Mutating a helical minibinder against a response regulator receiver domain

The target was a Pirellulaceae protein containing the receiver domain of a signal transduction response regulator. The site was a largely helical face with adjoining loops, approached by a 65-residue minibinder. All structures were modelled, and every gain, loss or tie described here is a computed estimate rather than a measurement.

Target sequence: MSSKFEVLSAEDDPDIQFAIEIVLTQAGYGVTKVSNGRELLHVAGATRPDMILLDLRMPIVSGQEALAILKEDVATESIPVVVLSASPGDCASMLDQGADFFFSKPFESQALLDAVDACKNKSDFH

Starting binder: NEEEQEELRLLVKAYFIVKQYDDIILEQIKEGDEDGDEVIEVYEFFRKLLEILKKLIIKARKELQ

Modelled complex:
Amino acid sequence: MSSKFEVLSAEDDPDIQFAIEIVLTQAGYGVTKVSNGRELLHVAGATRPDMILLDLRMPIVSGQEALAILKEDVATESIPVVVLSASPGDCASMLDQGADFFFSKPFESQALLDAVDACKNKSDFH
Amino acid sequence: NEEEQEELRLLVKAYFIVKQYDDIILEQIKEGDEDGDEVIEVYEFFRKLLEILKKLIIKARKELQ
Repeated sequence: MSSKFEVLSAEDDPDIQFAIEIVLTQAGYGVTKVSNGRELLHVAGATRPDMILLDLRMPIVSGQEALAILKEDVATESIPVVVLSASPGDCASMLDQGADFFFSKPFESQALLDAVDACKNKSDFH
Repeated sequence: NEEEQEELRLLVKAYFIVKQYDDIILEQIKEGDEDGDEVIEVYEFFRKLLEILKKLIIKARKELQ
């Protein structure tokens, strides 16, 4: 039984989260949505998504704090993380902290799809 | 069908574009650098446009299911 490539999307802006869900589901990906870093950490451990789409600015636990925790935990460290930030200056820092990809807001739907596809292809080849 | 899929794609593209401007305008409101009434009116216009686009996207998605 084949399963969808599952994306866990952590985004507290409901307008952006809506757009992310529509774009990814139309492309055939599964999407699970969370709106803060605490929920992200819980769901990532419980469901083991194929990748995480992570917004840096979230309440409760920030995206930067969540990234560090995800990459320190054996259960989640191997999950590819794509970081979204309104600040392009965050790119080098997030990649150094273990993010697999980074792109800035605002973004086009094709950029989102390209990032997810890159994560899918990377997992296929190690 | 292909026409319905293309319509959905265009609606989503429009939604992203409008959201981009909505975010820029919101930043201007937070900074307080503009005449508050004029900037708020433009923001409310983009909020209405996002709501219309969201409804159209939801409807178009149902028709493809």

On the target, acidic Asp13 and Asp15 lay at one end of a nonpolar stretch formed by Ile16, Phe18, Ala19, Ile22 and Val23, with Thr25 and Gln26 at the other. Alongside ran a loop from Pro106 to Glu108, leading into a helix at Ser109. The binder's first helix reached both the nonpolar stretch and the loop, while its second lay along the target's Asp15, Phe18 and Ile22.

Variant 1, V12Y/D23Q, was predicted to bind more weakly than the starting design. In the binder's first helix, Val12 had grazed the target's Ile22 and Val23, and Asp23 had sat near the like-charged target Asp13. The variant could not be placed reliably. Removing a repulsion should help, so crowding by tyrosine seemed the likelier problem, though neither mutation was tested alone.

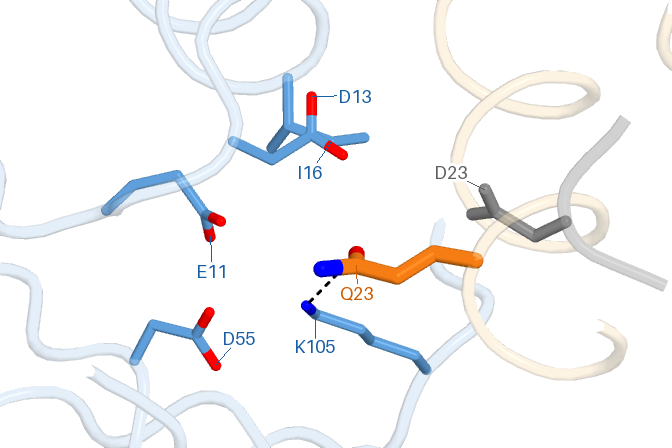
D23Q near target Asp13, Ile16 and Lys105, with the old side chain gray, the new one orange and target residues blue. Each close-up shows one of several predicted models, with close polar atoms joined by dashes; the text goes by what most predictions agree on, which may be fewer bonds.

Variant 2, K19N/R47H/I57Y, was also expected to reduce affinity. Binder Lys19, in the first helix, had formed salt bridges with target Asp13 and Asp15. From the second helix, Arg47 had paired with target Asp15, and Ile57 had rested on target Phe18 and Ile22. No dependable complex emerged, leaving both lost positive charge and added bulk as possible causes.

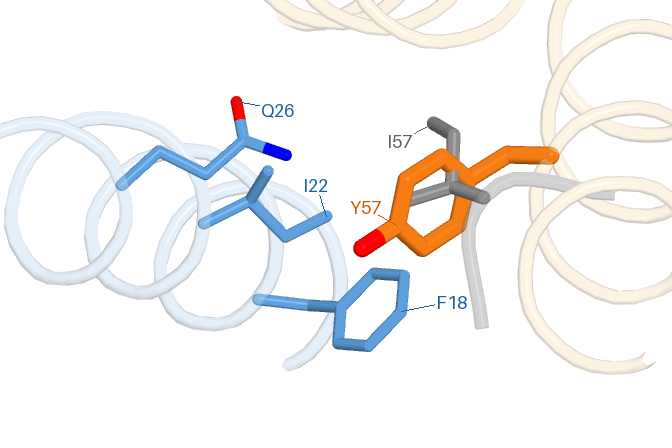
I57Y with target Phe18, Ile22 and Gln26.

Variant 3, Q20H, was predicted to bind more tightly and became the running best. Glutamine and histidine at this first-helix position both lay against the target's Pro106, so the contacts alone did not explain the gain. A flat imidazole may simply fit a proline ring better than a flexible amide does.

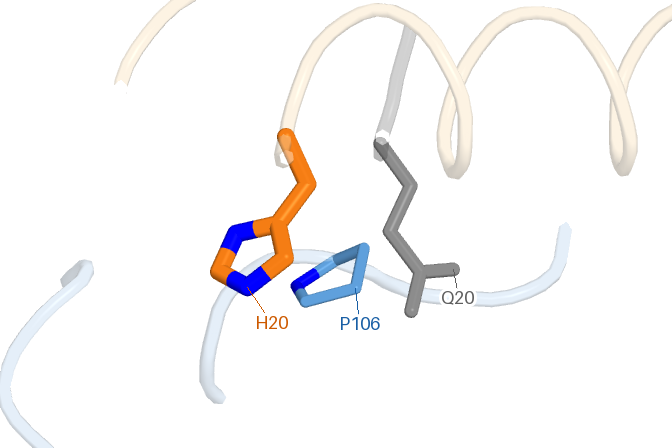
Q20H beside target Pro106.

Variant 4, K19T/K54R/R61F, was expected to leave affinity about unchanged and was not kept. Binder Thr19 still touched target Asp15 and Ile16 but gave up lysine's salt bridges. Position 54 stayed on target Phe18, while Phe61 replaced arginine's hydrogen bonds to target Thr25 and Gln26 with packing across those residues and Ile22. Binder Glu27 also gained a salt bridge to target Arg57. Gains and losses may have cancelled.

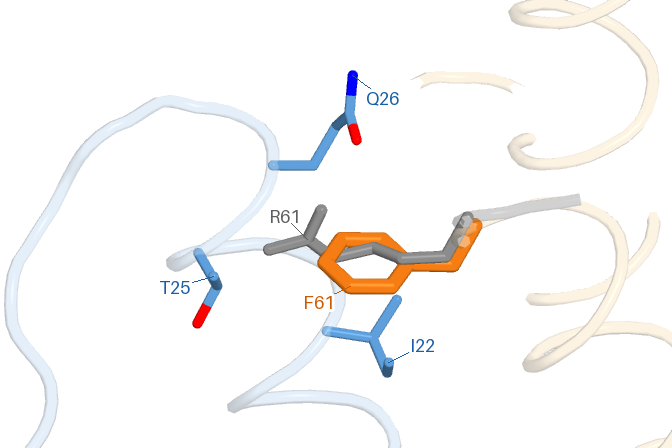
R61F with target Ile22, Thr25 and Gln26.

Variant 5, K13D/K54R, was expected to enhance affinity and took over as running best. Binder Lys13 had formed a salt bridge with target Glu108. The aspartate still packed there but now hydrogen-bonded to the backbone and side chain of target Ser109. A short carboxylate is well suited to capping the start of a helix, which might outweigh the lost ion pair. Arg54 lay on target Phe18 as lysine had, and its share of the gain was unresolved.

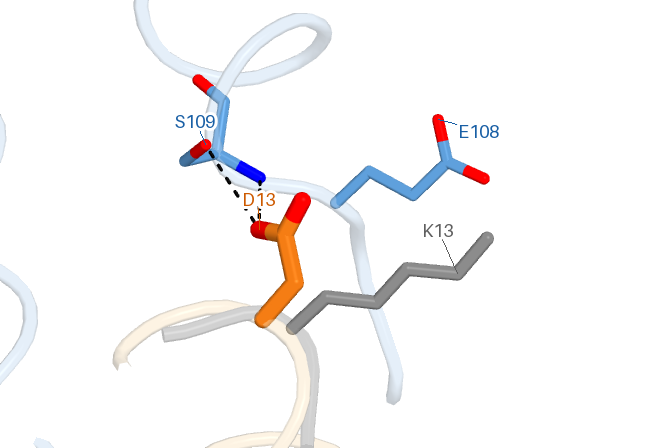
K13D with target Glu108 and Ser109.

Variant 6, K19D/L64V, was predicted to bind far more weakly than the running best. Position 64, at the end of the binder's second helix, only brushed target Gln26 before and after. Binder Asp19, however, put a negative charge beside target Asp13 and Asp15, where lysine had made salt bridges. Turning attraction into repulsion probably caused most of the loss.

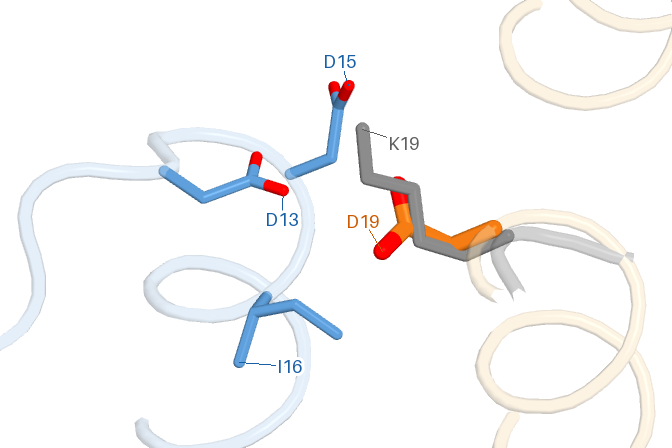
K19D with target Asp13, Asp15 and Ile16.

Variant 7, R47K/I58G, was expected to be a much weaker binder. Lys47 retained the charge but not arginine's steady hold on target Asp15, although binder Arg54 picked up a salt bridge there. Gly58 lost isoleucine's contact with target Phe18. Glycine both removes nonpolar surface and tends to destabilize helices, so either mutation could have contributed.

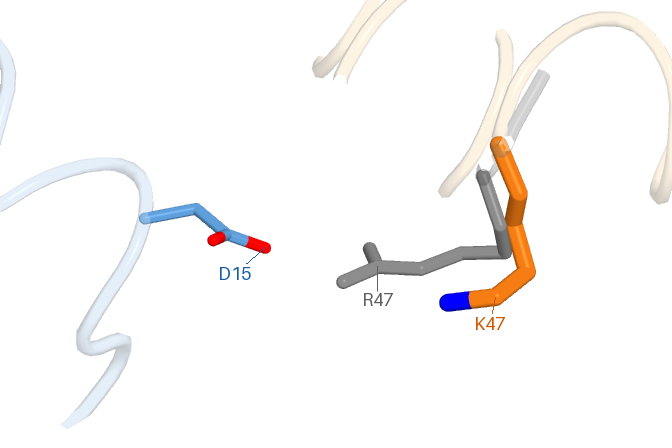
R47K near target Asp15.

Variant 8, F16P/K19E, was expected to reduce affinity sharply. Binder Phe16 had covered target Ala19, Phe107 and Ser109, and Lys19 had complemented the target's aspartates. The model gave no trustworthy binding arrangement. Proline probably disrupted the first helix, while glutamate would have brought acid against acid.

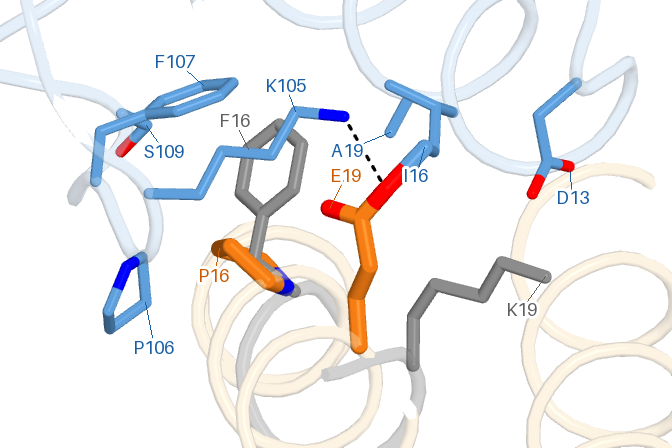
K19E and F16P with target Asp13, Ile16, Ala19, Pro106 and Phe107.

Variant 9, Y15F/R54Q, was predicted to bind about as well as the running best, which stayed in place. Binder Phe15 lost tyrosine's hydrogen bond to target Asp15 but kept its packing on Asp15, Phe18 and Ala19. Binder Gln54 still lay on target Phe18. Apparently neither the hydroxyl nor the charge at 54 was essential.

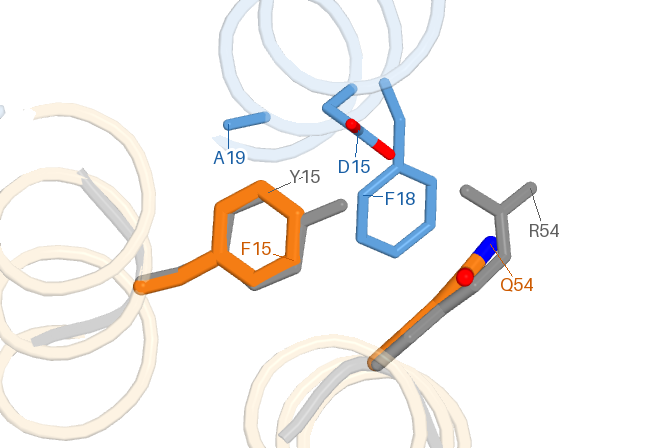
Y15F and R54Q with target Asp15, Phe18 and Ala19.

Variant 10, R9Y/I57T, left predicted affinity much the same and was not adopted. In the first helix, Arg9 had scarcely reached target Ser109, whereas tyrosine packed on target Val23, Gln26, Ser109 and Leu113 and hydrogen-bonded to the Val23 backbone. Thr57 remained on target Phe18 and Ile22, but its smaller, more polar side chain may have cost what tyrosine gained.

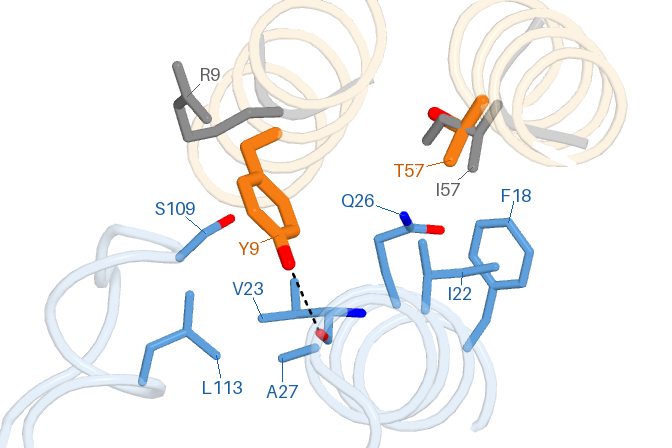
R9Y and I57T with target Phe18, Ile22, Val23, Gln26, Ser109 and Leu113.

Variant 11, R47E/R54F, was expected to be a weaker binder. Phe54 packed on target Phe18 just as arginine had, while Glu47 lost the salt bridge to target Asp15 and found no stable partner. Making the binder more negative near an acidic patch was a plausible cause.

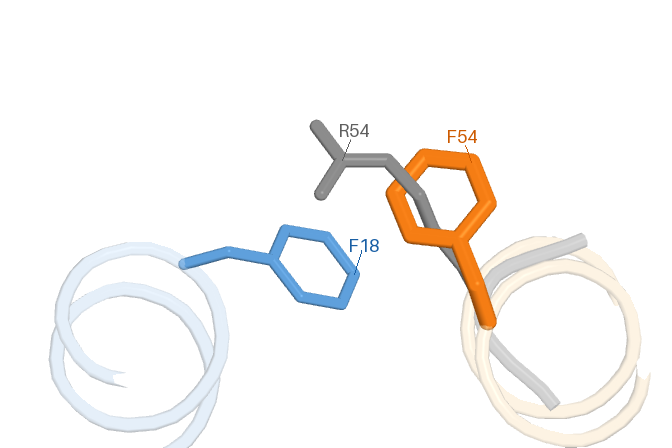
R54F beside target Phe18.

Variant 12, D13S/K19N/R61V, was predicted to bind much more weakly. It replaced the binder's anchors to target Ser109, to target Asp13 and Asp15, and to target Ile22 and Thr25, respectively. With the whole interface disturbed and no credible complex modelled, the loss could not be apportioned.

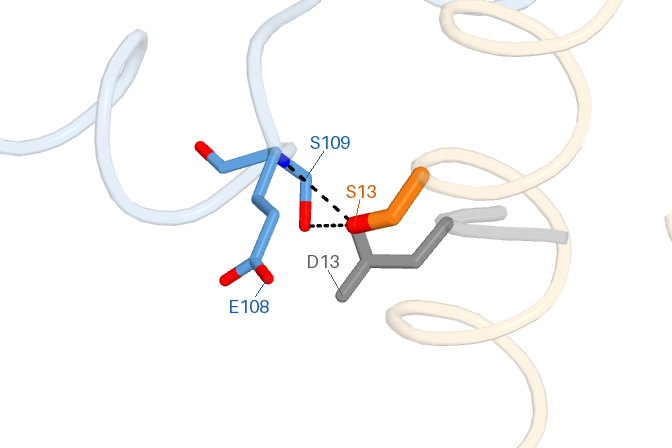
D13S with target Glu108 and Ser109.

Variant 13, D23N/R47Y/I58V, was expected to lower affinity. Binder Asn23 turned a repulsion with target Asp13 into a hydrogen bond, and Val58 still touched target Phe18. Tyr47, though, had no lasting contact with the target. The missing salt bridge to target Asp15, perhaps with thinner packing from valine, seemed to outweigh the new bond.

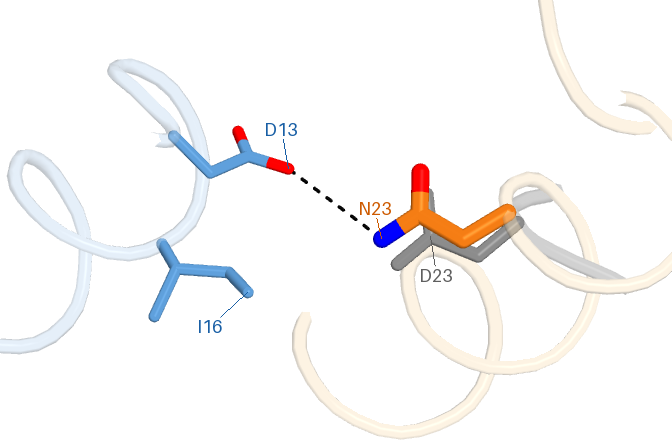
D23N with target Asp13 and Ile16.

Variant 14, F16S/D23E/L64P, was predicted to bind more weakly. Binder Ser16 only skimmed target Ala19, Pro106 and Phe107, probably underfilling the space phenylalanine had occupied. Glu23 preserved the repulsion with target Asp13, and Pro64 lost a faint contact with target Gln26. Binder Arg61 also lost its hydrogen bond to target Thr25, and new packing from Arg9 and Val12 evidently did not compensate.

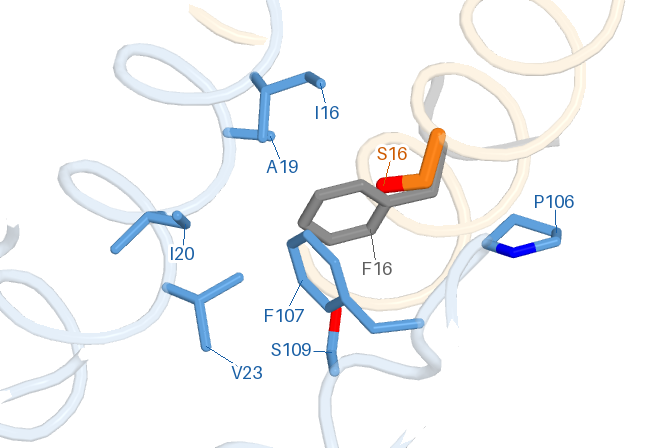
F16S with target Ala19, Pro106, Phe107 and Ser109.

Variant 15, K19S, was expected to reduce affinity. Serine hardly reached target Asp13, Asp15 or Ile16, losing both lysine's salt bridges and its packing. This isolated mutation supported the value of a long, positive side chain here. Threonine may have been tolerated in variant 4 because it kept the packing and had help from the accompanying mutations.

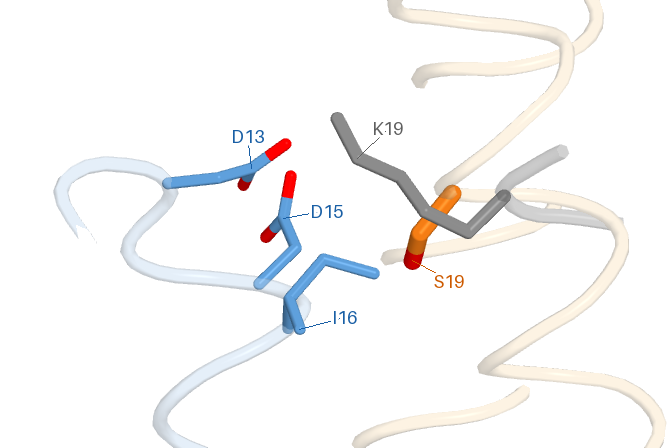
K19S with target Asp13, Asp15 and Ile16.

Variant 16, I58L/R61F, was expected to be a stronger binder and became the running best. Leu58 maintained contact with target Phe18. Phe61 gave up arginine's hydrogen bond to target Thr25 but spread over Ile22, Thr25 and Gln26, while binder Leu64 and Gln65 also engaged that glutamine. The second helix seemed better seated, although the mutations' contributions could not be separated.

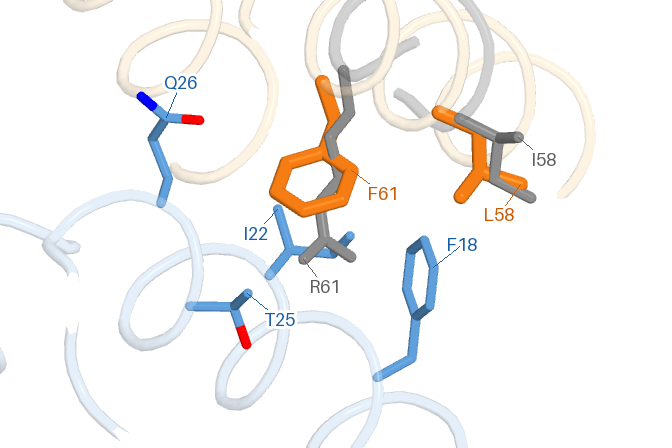
R61F and I58L with target Phe18, Ile22, Thr25 and Gln26.

Variant 17, V12L/Y15R, was predicted to bind far more weakly. Binder Val12 had packed on target Val23, and Tyr15 had covered target Asp15, Phe18 and Ala19, with a hydrogen bond to the Asp15 backbone. The variant's position on the target was uncertain. Arginine may have been a poor substitute for a ring on this largely nonpolar surface, and leucine may have been too large.

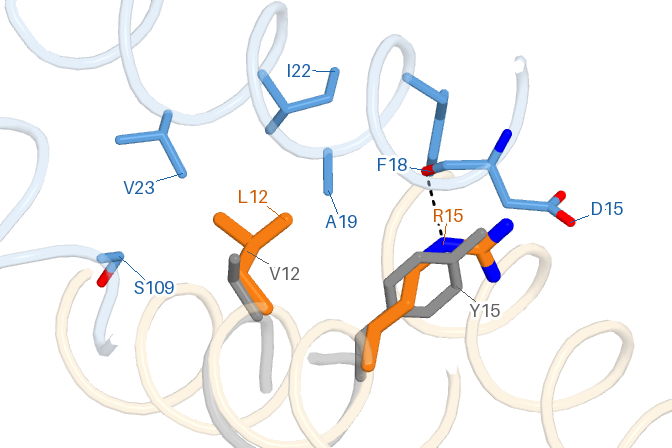
Y15R and V12L with target Asp15, Phe18, Ala19, Ile22 and Val23.

Variant 18, E6R/Y15F/F16L, was expected to enhance affinity and replaced the running best. Binder position 6 made no persistent target contact before or after. Phe15 kept tyrosine's packing without its hydrogen bond, Leu16 remained on target Ala19 and Phe107, and binder Val12 gained contact with target Ala19. A snugger fit or a less negative binder might have helped, but the contacts did not establish why.

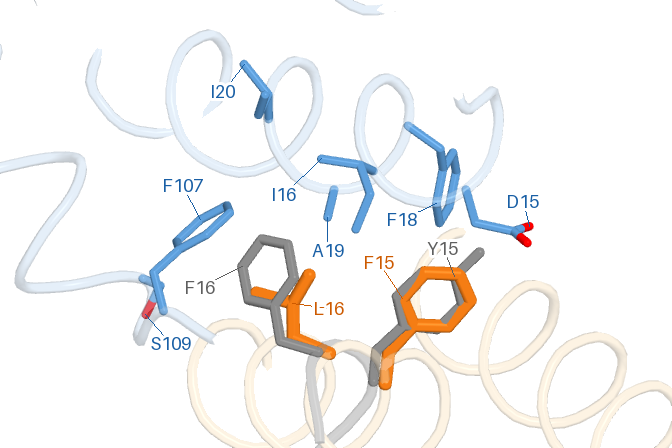
Y15F and F16L with target Asp15, Phe18, Ala19 and Phe107.

That variant was the best overall, carrying E6R/K13D/Y15F/F16L/Q20H/K54R/I58L/R61F. Its interface was modelled with confidence, and it was predicted to bind far more tightly than the starting design.

Final binder: NEEEQRELRLLVDAFLIVKHYDDIILEQIKEGDEDGDEVIEVYEFFRKLLEILRKLILKAFKELQ

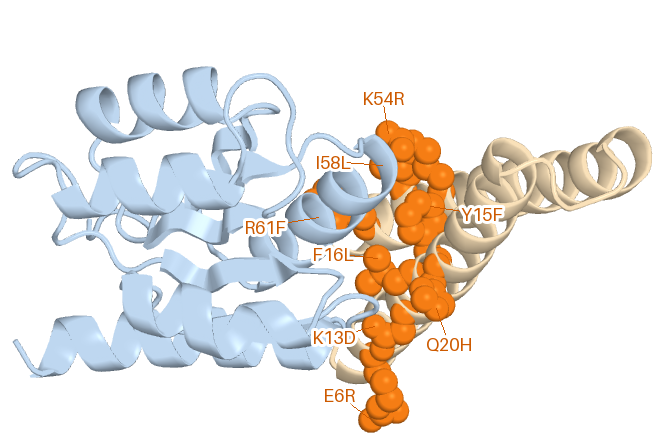
The final complex, with the target pale blue, the binder pale orange and side chains that differ from the start as orange spheres.

The predictions favored a binder with a nonpolar center and positive charge facing the target's Asp13 and Asp15. Lysine at binder position 19 and arginine at 47 supplied that charge. Every variant replacing Arg47 had lower predicted affinity, though each carried other mutations. Beside the target's loop, the preferred binder residues were histidine at 20, against Pro106, and aspartate at 13, hydrogen-bonded to Ser109.

Across the center, the models favored binder valine at 12, an aromatic ring at 15, leucine or phenylalanine at 16, isoleucine at 57 and leucine at 58, together covering target Phe18, Ala19, Ile22, Val23 and Phe107. Phenylalanine at binder position 61 extended this cover to target Thr25 and Gln26, while position 54 appeared tolerant.

The predictions argued against acids at binder positions 19 and 47 and against serine at 19. With less certainty, since these mutations came in combinations, they also disfavored larger residues at 12, arginine at 15, very small residues at 16 or 58, and proline within the binding helices.